User: The target is a hypervirulence associated TUDOR domain-containing protein from Deinococcus, possibly just one domain of it.

Target sequence: MALKVGDHVKWKSHGGEARGRVVQVAHTDGEVGGFHYRASRDDPRSIVELQDGKHAAHTGEALTKVE

Starting antibody Fv: VH: EVQLQQSGAELVRPGASVKLSCKASGYTDNLFYFHWVKQTPVHGLEWIGAIFLPSLNPVYNQKFKGKATLTADISSTTAYMELRSLTSEDSAVYFCISVHVTSTRQYWGQGTTLTVSS VL: DIVMTQSPSSLAVSAGEKVTLSCKSSQSLLDEEDGDNQLAWYQQKPGLSPTLLIYWASTRASGVPDRFTGSGSGTDFTLTITSVQAEDLAVYYCKQSLDDITFGGGTKLEIK

Predicted complex (target, then binder):
């Protein structure tokens, strides 16, 4: 299932379940919140904003779309 | 070419507040951050926090909560940092940095010198 | 919080010499999802803003000369400058960005 900007997602993190909203789908390497992530056309990353304003970059496989 | 222009040097008295600015030009969208960094001889570089332009929801280094307030204006692509209750410990050079979420390129402002003196 | 420790705090070398700068973190900087160390090196020449030299511990940023080499993994990292040039006079900072952002204290490099 393809993720798009605006989707609400959840994923498993060290502190339990985390939630956020997709703000970009990246197809090239980049940086969010200081964190350098890898991405390519064949292996994209979804950039997710958490409620506290922090960002994470995850593969689509790591994320579950929520209502 | 992306460029950052920071506001000019400030000389202020203890107890006052100051608001520093950083204007970005050259971006084609607003999917970027501003970060702020403090530089002193004693502590070197210290990250203060960041603000993501589309959401305007800042993130702070815990050390700077209560000291710094980060805001931004989307239409002018300008970030602001307000420093309150100034003491001599706040005397420093302050840098802003912008980073687009899909780029590894960082752009640094020229720095703003703040001197807190009675 | 992740503490970053750089050594030495300063050094002076002759042009053409090789220098090695150390950066150690209190916790591993390896991101297990992508397998990359979230460690960067910055150069700050006198009177100028810092510039990014290296990210992912060993990847040179665009335009950075080959004489700058980053290495290391986990908690121990090294910046090596082969054949130092006069223009390399600067303070060098490492930075972790695995959990928030923390800089090392810097290493001042002088050219004799």
């Amino acid at each position: 299932m393809a993720l798009k900007v605006g989707d609400h997602v959840k994923w498993k993190s060290h502190g339990g379940e985390a939630r956020g909203r997709v703000v970009q789908v990246a197809h090239t390497d980049g940086e969010v919140g200081g964190f350098h992530y890898r991405a390519s056309r064949d292996d994209p990353r979804s950039i997710v904003e958490l409620q506290d304003g922090k960002h994470a970059a995850h593969t689509g496989e790591a994320l579950t779309k929520v209502e | 070419e992306v460029q950052l222009q920071q506001s000019g040097a400030e000389l202020v008295r203890p107890g006052a507040s100051v608001k520093l600015s950083c204007k970005a030009s050259g971006y084609t969208d607003n999917l970027f951050y501003f970060h702020w960094v403090k530089q002193t001889p004693v502590h070197g570089l210290e990250w203060i926090g960041a603000i993501f332009l589309p959401s305007l929801n800042p993130v702070y280094n815990q050390k700077f909560k209560g000291k710094a307030t980060l805001t931004a204006d989307i239409s002018s692509t300008t970030a602001y940092m307000e420093l309150r209750s100034l003491t001599s410990e706040d005397s420093a050079v302050y840098f802003c940095i912008s980073v687009h979420v899909t780029s590894t390129r960082q752009y640094w402002g020229q720095g703003t010198t703040l001197t807190v003196s009675s | 919080d992740i503490v970053m420790t750089q050594s030495p705090s300063s050094l002076a070398v002759s042009a053409g010499e090789k220098v090695t700068l150390s950066c150690k973190s209190s916790q591993s900087l390896l991101d297990e999802e992508d397998g990359d160390n979230q460690l960067a090196w910055y150069q700050q020449k006198p009177g100028l803003s810092p510039t990014l030299l290296i990210y992912w511990a060993s990847t040179r940023a665009s335009g950075v000369p080959d004489r700058f080499t980053g290495s290391g993994s986990g908690t121990d990292f090294t910046l090596t400058i082969t054949s130092v040039q006069a223009e390399d006079l600067a303070v060098y900072y490492c930075k972790q960005s695995l959990d928030d952002i923390t800089f090392g204290g810097g290493t001042k490099l002088e050219i004799k």

Where does the antibody sit?

Model: It covers a surface of strands and loops, centered on the target's stretch from Glu31 to Arg38. The heavy chain reaches Gln24, Val32, Glu49 and His55, while the light chain meets Phe35, His36 and Arg38. All structures and outcomes here are computed predictions, with no binding measurements behind them.

Antibody residues are marked heavy or light, and unmarked residues are the target's. Numbering runs sequentially along each chain.

User: What does heavy N57K do?

Model: It gives a predicted gain and becomes the parent, the design that the next mutation builds on and is compared with. In CDR-H2, asparagine hydrogen-bonds to the Gln51 backbone and rests against Gly53, and lysine does the same. Elsewhere, heavy Val101 adds a backbone bond with Glu31, and light Glu33 adds contacts with His58 and Thr59. A positive charge may suit the nearby acidic Glu49 and Asp52.

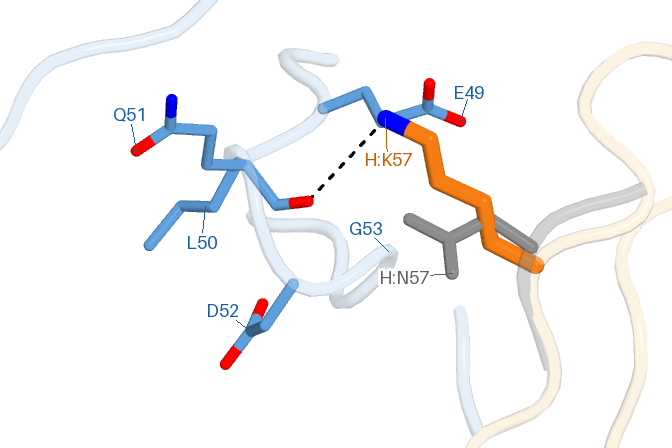
Heavy N57K, with the old side chain gray, the new one orange, and target residues including Glu49, Gln51 and Gly53 blue. In every panel, a dashed line is a polar contact in that particular model; some don't hold up in repeat predictions, and the text doesn't count them.

User: And heavy V59I + heavy S103Q?

Model: The prediction is essentially unchanged, so the parent stays. Isoleucine keeps valine's contact with Lys54 but gives up Gly53. In CDR-H3, glutamine only grazes Asp29, Gly30 and Glu31, as serine does.

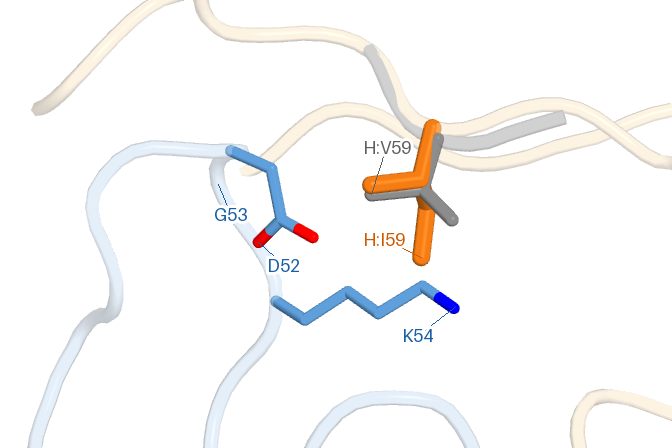
Heavy V59I with the target's Asp52, Gly53 and Lys54.

User: How does heavy S55Y fare?

Model: It brings a large predicted loss and is dropped. The CDR-H2 serine hydrogen-bonds to Glu49, whereas tyrosine lies against Arg21, Val23 and Glu49 without that bond. A bulky ring is probably a poor substitute for a small polar group beside this carboxylate.

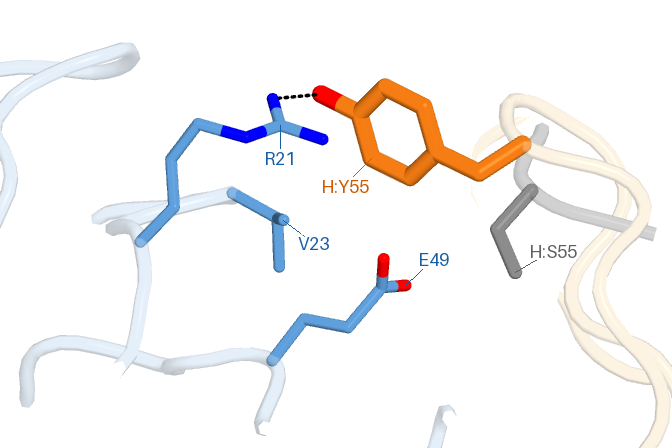
Heavy S55Y with the target's Arg21, Val23 and Glu49.

User: What about heavy P54G + heavy V101I?

Model: This candidate outperforms the parent in silico, and both mutations carry forward. Neither proline nor glycine at heavy 54 touches the target consistently. At heavy 101, isoleucine retains valine's packing against Gln24, Val32 and Ile47 and its backbone bond to Tyr37, but loses the bond with Glu31. Heavy Ser55 also lets go of Glu49, and heavy Thr102 of Ala26. Isoleucine might fill the largely nonpolar patch better, or glycine might relax CDR-H2, but their effects cannot be separated.

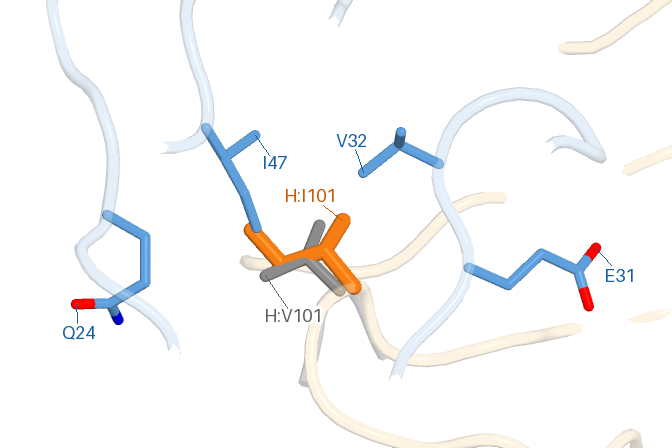
Heavy V101I with the target's Gln24, Glu31, Val32 and Ile47.

User: What happens next door, with heavy T102S?

Model: It is expected to hurt, so threonine stays. Heavy Thr102 hydrogen-bonds through its backbone to Thr28, while serine merely brushes that residue and its surroundings. Threonine's methyl group may help hold this part of CDR-H3 in position.

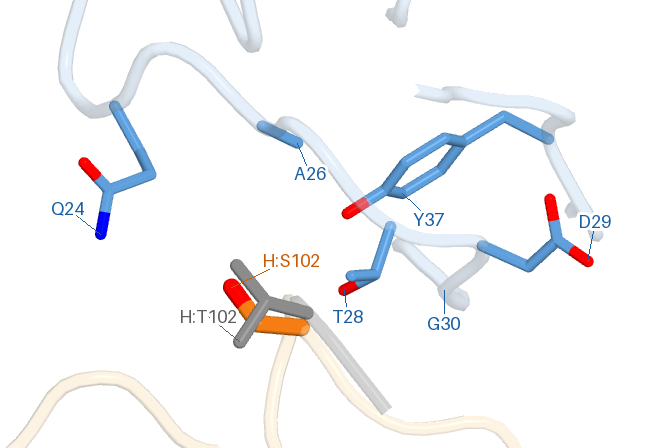
Heavy T102S with target residues including Gln24, Thr28 and Tyr37.

User: On the other chain, what does light D31E do?

Model: It is computed to be neutral and is not kept. Either acidic side chain in this CDR-L1 position leans on Phe35, so the extra length seems to matter little.

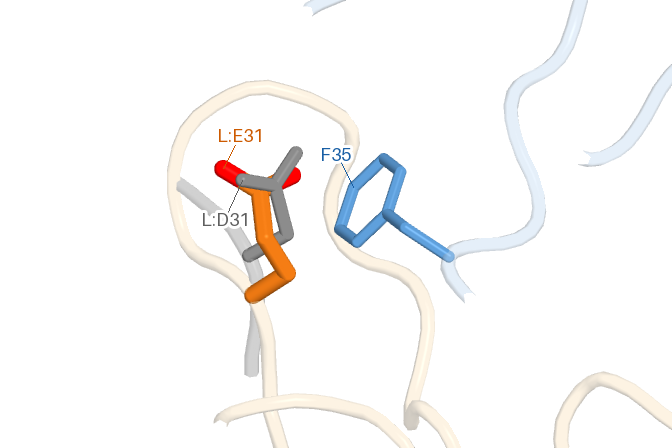
Light D31E with the target's Phe35.

User: And heavy Y33R?

Model: It is predicted to destabilize the complex severely, and the parent stands. The CDR-H1 tyrosine lies against Val32, Gly33 and His55, hydrogen-bonding to His55 and the Gly33 backbone. Arginine keeps the His55 contacts, leaves Val32, and bonds to the backbone of Gly53 in place of Gly33. CDR-H2 gains contacts, but heavy Ile101 loses Gln24 and heavy Thr102 loses Thr28. A long, charged side chain may be hard to accommodate in this partly nonpolar spot.

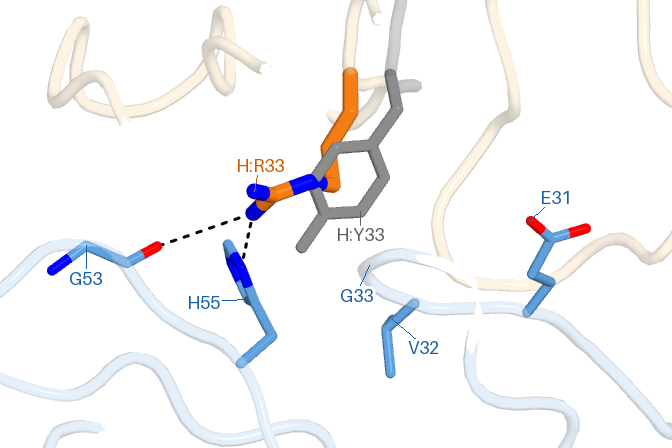
Heavy Y33R with target residues including Val32, Gly33, Gly53 and His55.

User: How about heavy S103R?

Model: The candidate ties with the parent in silico and is set aside. Where serine only skims the target, arginine forms a backbone-to-backbone bond with Glu31, and heavy Ser55 regains Glu49. Neither bond uses the new charged group, which may be why it adds nothing.

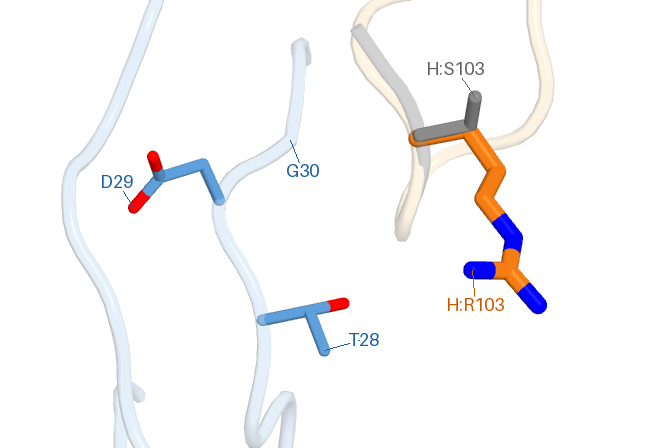
Heavy S103R with the target's Thr28, Asp29 and Gly30.

User: What comes of heavy T102I?

Model: It is computed to be unfavorable and is discarded. Isoleucine trades the backbone bond to Thr28 for packing against Gln24 and Ala26. Heavy Tyr33 also loses its bond to Gly33, and light Asp36 its packing with Arg38. Since serine underperforms too, threonine's combination of branching and a hydroxyl may be what fits.

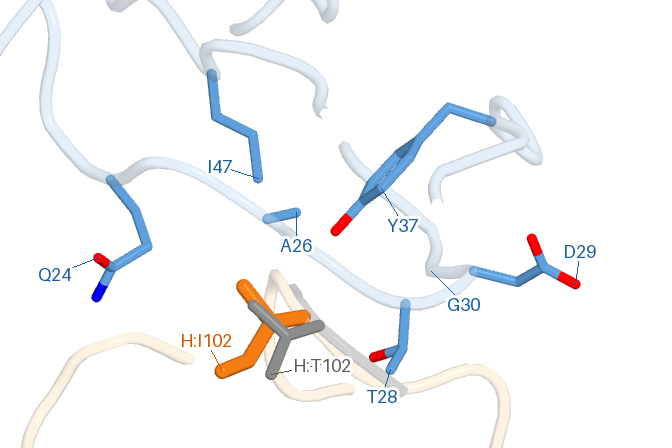
Heavy T102I with target residues including Gln24, Ala26 and Thr28.

User: And heavy L31H?

Model: No appreciable change is predicted, so leucine remains. It hardly reaches Gln24, whereas histidine hydrogen-bonds to it. Heavy Thr102 also settles against Gln24, but heavy Tyr33 loses its bond to Gly33, so the changes may cancel.

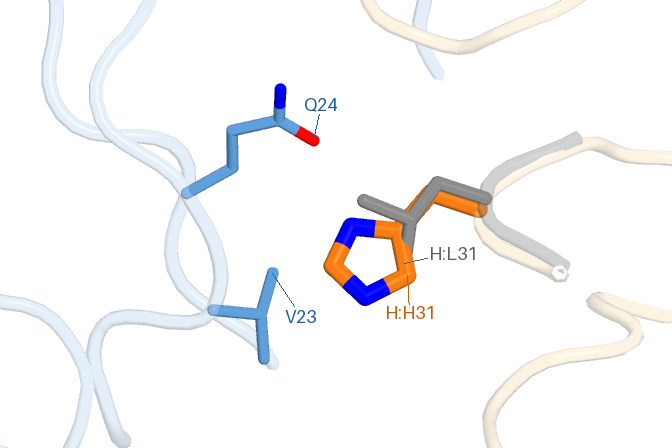
Heavy L31H with the target's Val23 and Gln24.

User: What does heavy Y33L do?

Model: It is expected to help, and this candidate becomes the parent. Leucine gives up tyrosine's hydrogen bonds and only lightly touches Val32, Gly33 and His55. Meanwhile, heavy Phe52 gains packing with Val23, heavy Val59 with Gly53, and heavy Ser55 bonds to Glu49 again. A smaller, uncharged side chain may let CDR-H2 settle without the cost of arginine's charge. Heavy Thr102 loses its bond to Thr28 here, so that bond appears dispensable.

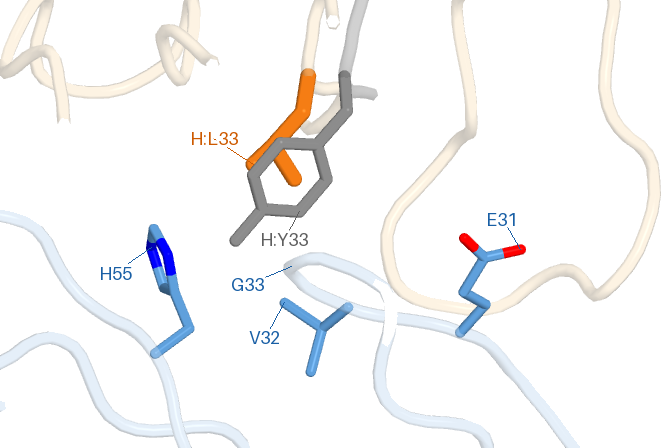
Heavy Y33L with the target's Glu31, Val32, Gly33 and His55.

User: How does heavy V99M compare?

Model: It underperforms badly in silico and is rejected. Valine and methionine both rest against Glu31, though heavy Lys57 loses its bond to the Gln51 backbone. The contacts do little to explain so large a loss. Perhaps the longer side chain crowds the base of CDR-H3.

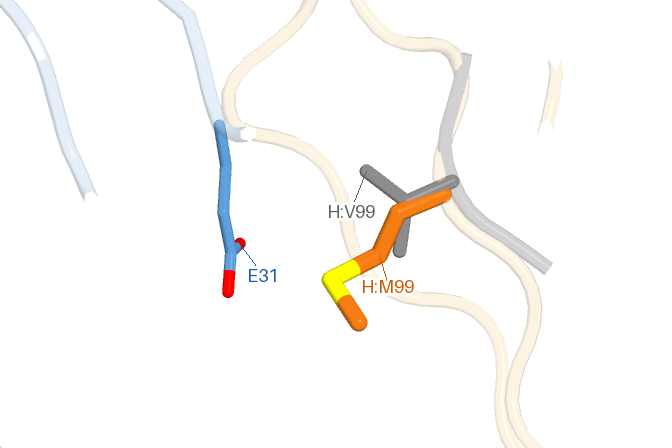
Heavy V99M with the target's Glu31.

User: What about heavy L31N + light I101V?

Model: Together they are predicted to make no real difference, and neither is kept. Before and after, heavy 31 sits at the fringe of Val23 and Gln24, and light 101 at the fringe of Gly33 and Gly34. Light Asp34 adds a bond to the Arg38 backbone without evident benefit.

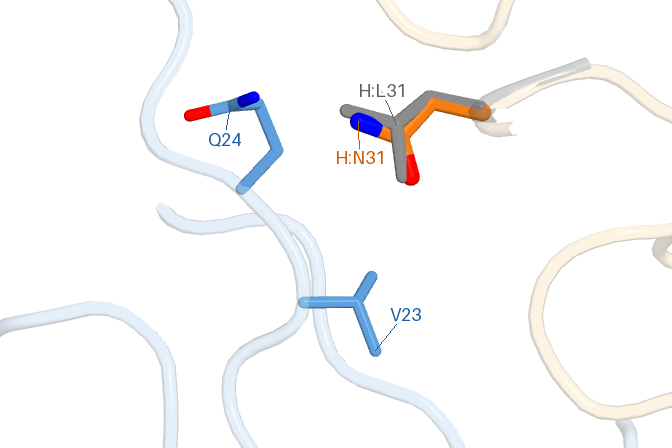
Heavy L31N with the target's Val23 and Gln24.

User: And heavy L31N + light L98I?

Model: This pair is computed to be level with the parent, which stays. Heavy 31 again makes only glancing contact, and light 98, in CDR-L3, just brushes Phe35 as either leucine or isoleucine. Such marginal positions seem tolerant of these swaps.

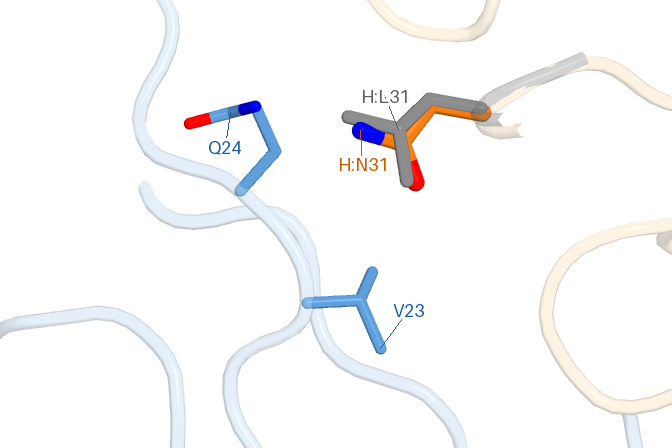
Heavy L31N beside Val23 and Gln24 of the target.

User: What is the effect of light D34H?

Model: It is expected neither to help nor to hurt, and is not carried forward. Aspartate forms a salt bridge with Arg45. Histidine instead nestles against Phe35 and Arg45, hydrogen-bonding to Arg45 and the Ala57 backbone. Those contacts plausibly offset the lost charge pairing.

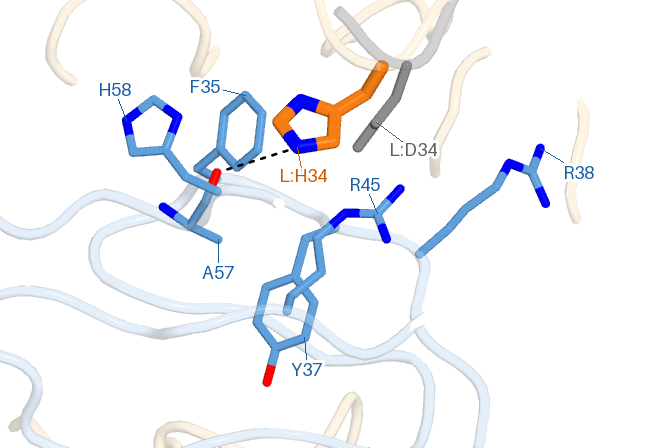
Light D34H with target residues including Phe35, Arg45 and Ala57.

User: And heavy F52K + heavy T102K?

Model: The result is a predicted loss, so the parent holds. At heavy 52, lysine keeps phenylalanine's contact with His55 but exchanges Val23 packing for a salt bridge with Glu49. At heavy 102, lysine keeps threonine's Gln24 contact, adds a hydrogen bond there and reaches Ala26. CDR-L1 gains bonds to Thr59 and Arg38, while light Asp36 loses its Arg38 packing. Partly burying the new charges may cost more than their bonds return, though neither mutation can be blamed alone.

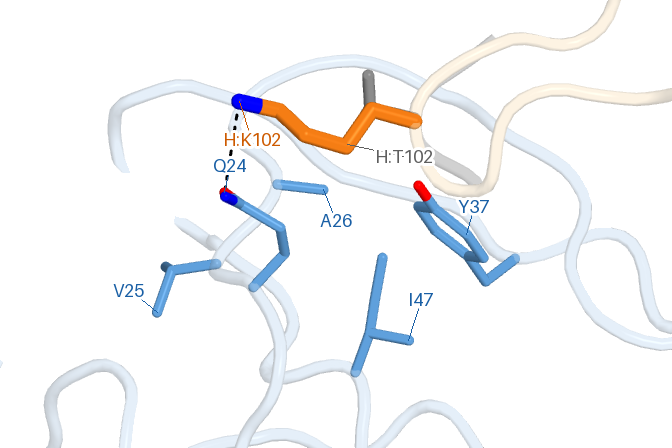
Heavy T102K with target residues including Gln24, Ala26 and Tyr37.

User: Which design is best overall?

Model: The one carrying heavy N57K + P54G + V101I + Y33L. It shows a large predicted gain over the start, and its interface is modelled with confidence.

Final sequence: VH: EVQLQQSGAELVRPGASVKLSCKASGYTDNLFLFHWVKQTPVHGLEWIGAIFLGSLKPVYNQKFKGKATLTADISSTTAYMELRSLTSEDSAVYFCISVHITSTRQYWGQGTTLTVSS VL: DIVMTQSPSSLAVSAGEKVTLSCKSSQSLLDEEDGDNQLAWYQQKPGLSPTLLIYWASTRASGVPDRFTGSGSGTDFTLTITSVQAEDLAVYYCKQSLDDITFGGGTKLEIK

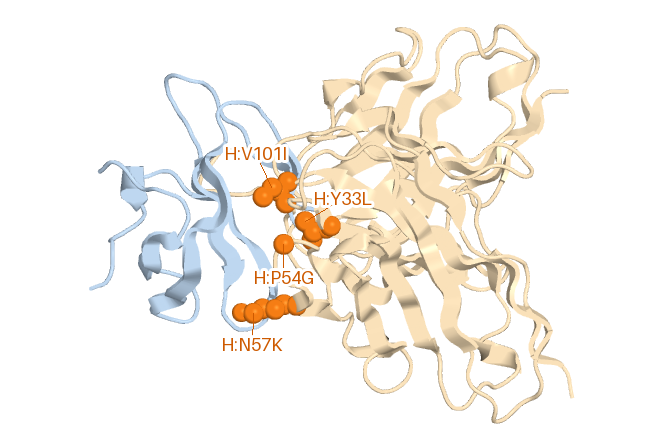
The final complex, with the target pale blue, the antibody pale orange, and side chains that differ from the start as orange spheres.

User: So what does this target want from a binder?

Model: The predictions favor compact, branched side chains in CDR-H3: heavy Val99 against Glu31, heavy Ile101 on Gln24, Val32 and Ile47, and heavy Thr102 beside Gln24. Isoleucine's advantage is seen only together with heavy Gly54. At heavy 33, they prefer a modest nonpolar leucine even to a hydrogen-bonding tyrosine.

Around Glu49, they favor a small polar heavy Ser55 and a positive heavy Lys57, which forms a salt bridge with it in the final model. Heavy Phe52 covers Val23 and His55 nearby.

The unchanged light chain pairs light Asp34 with Arg45 and light Asp36 with Arg38, although histidine serves equally at light 34. Light Gln38, light Tyr55 and light Trp56 surround His36, but no candidate tests them.

The predictions argue most strongly against arginine at heavy 33, tyrosine at heavy 55 and methionine at heavy 99. They also disfavor serine or isoleucine at heavy 102, and lysines at heavy 52 and 102 together. Across this site, they appear to reward side chains of suitable size and charge more than added hydrogen bonds.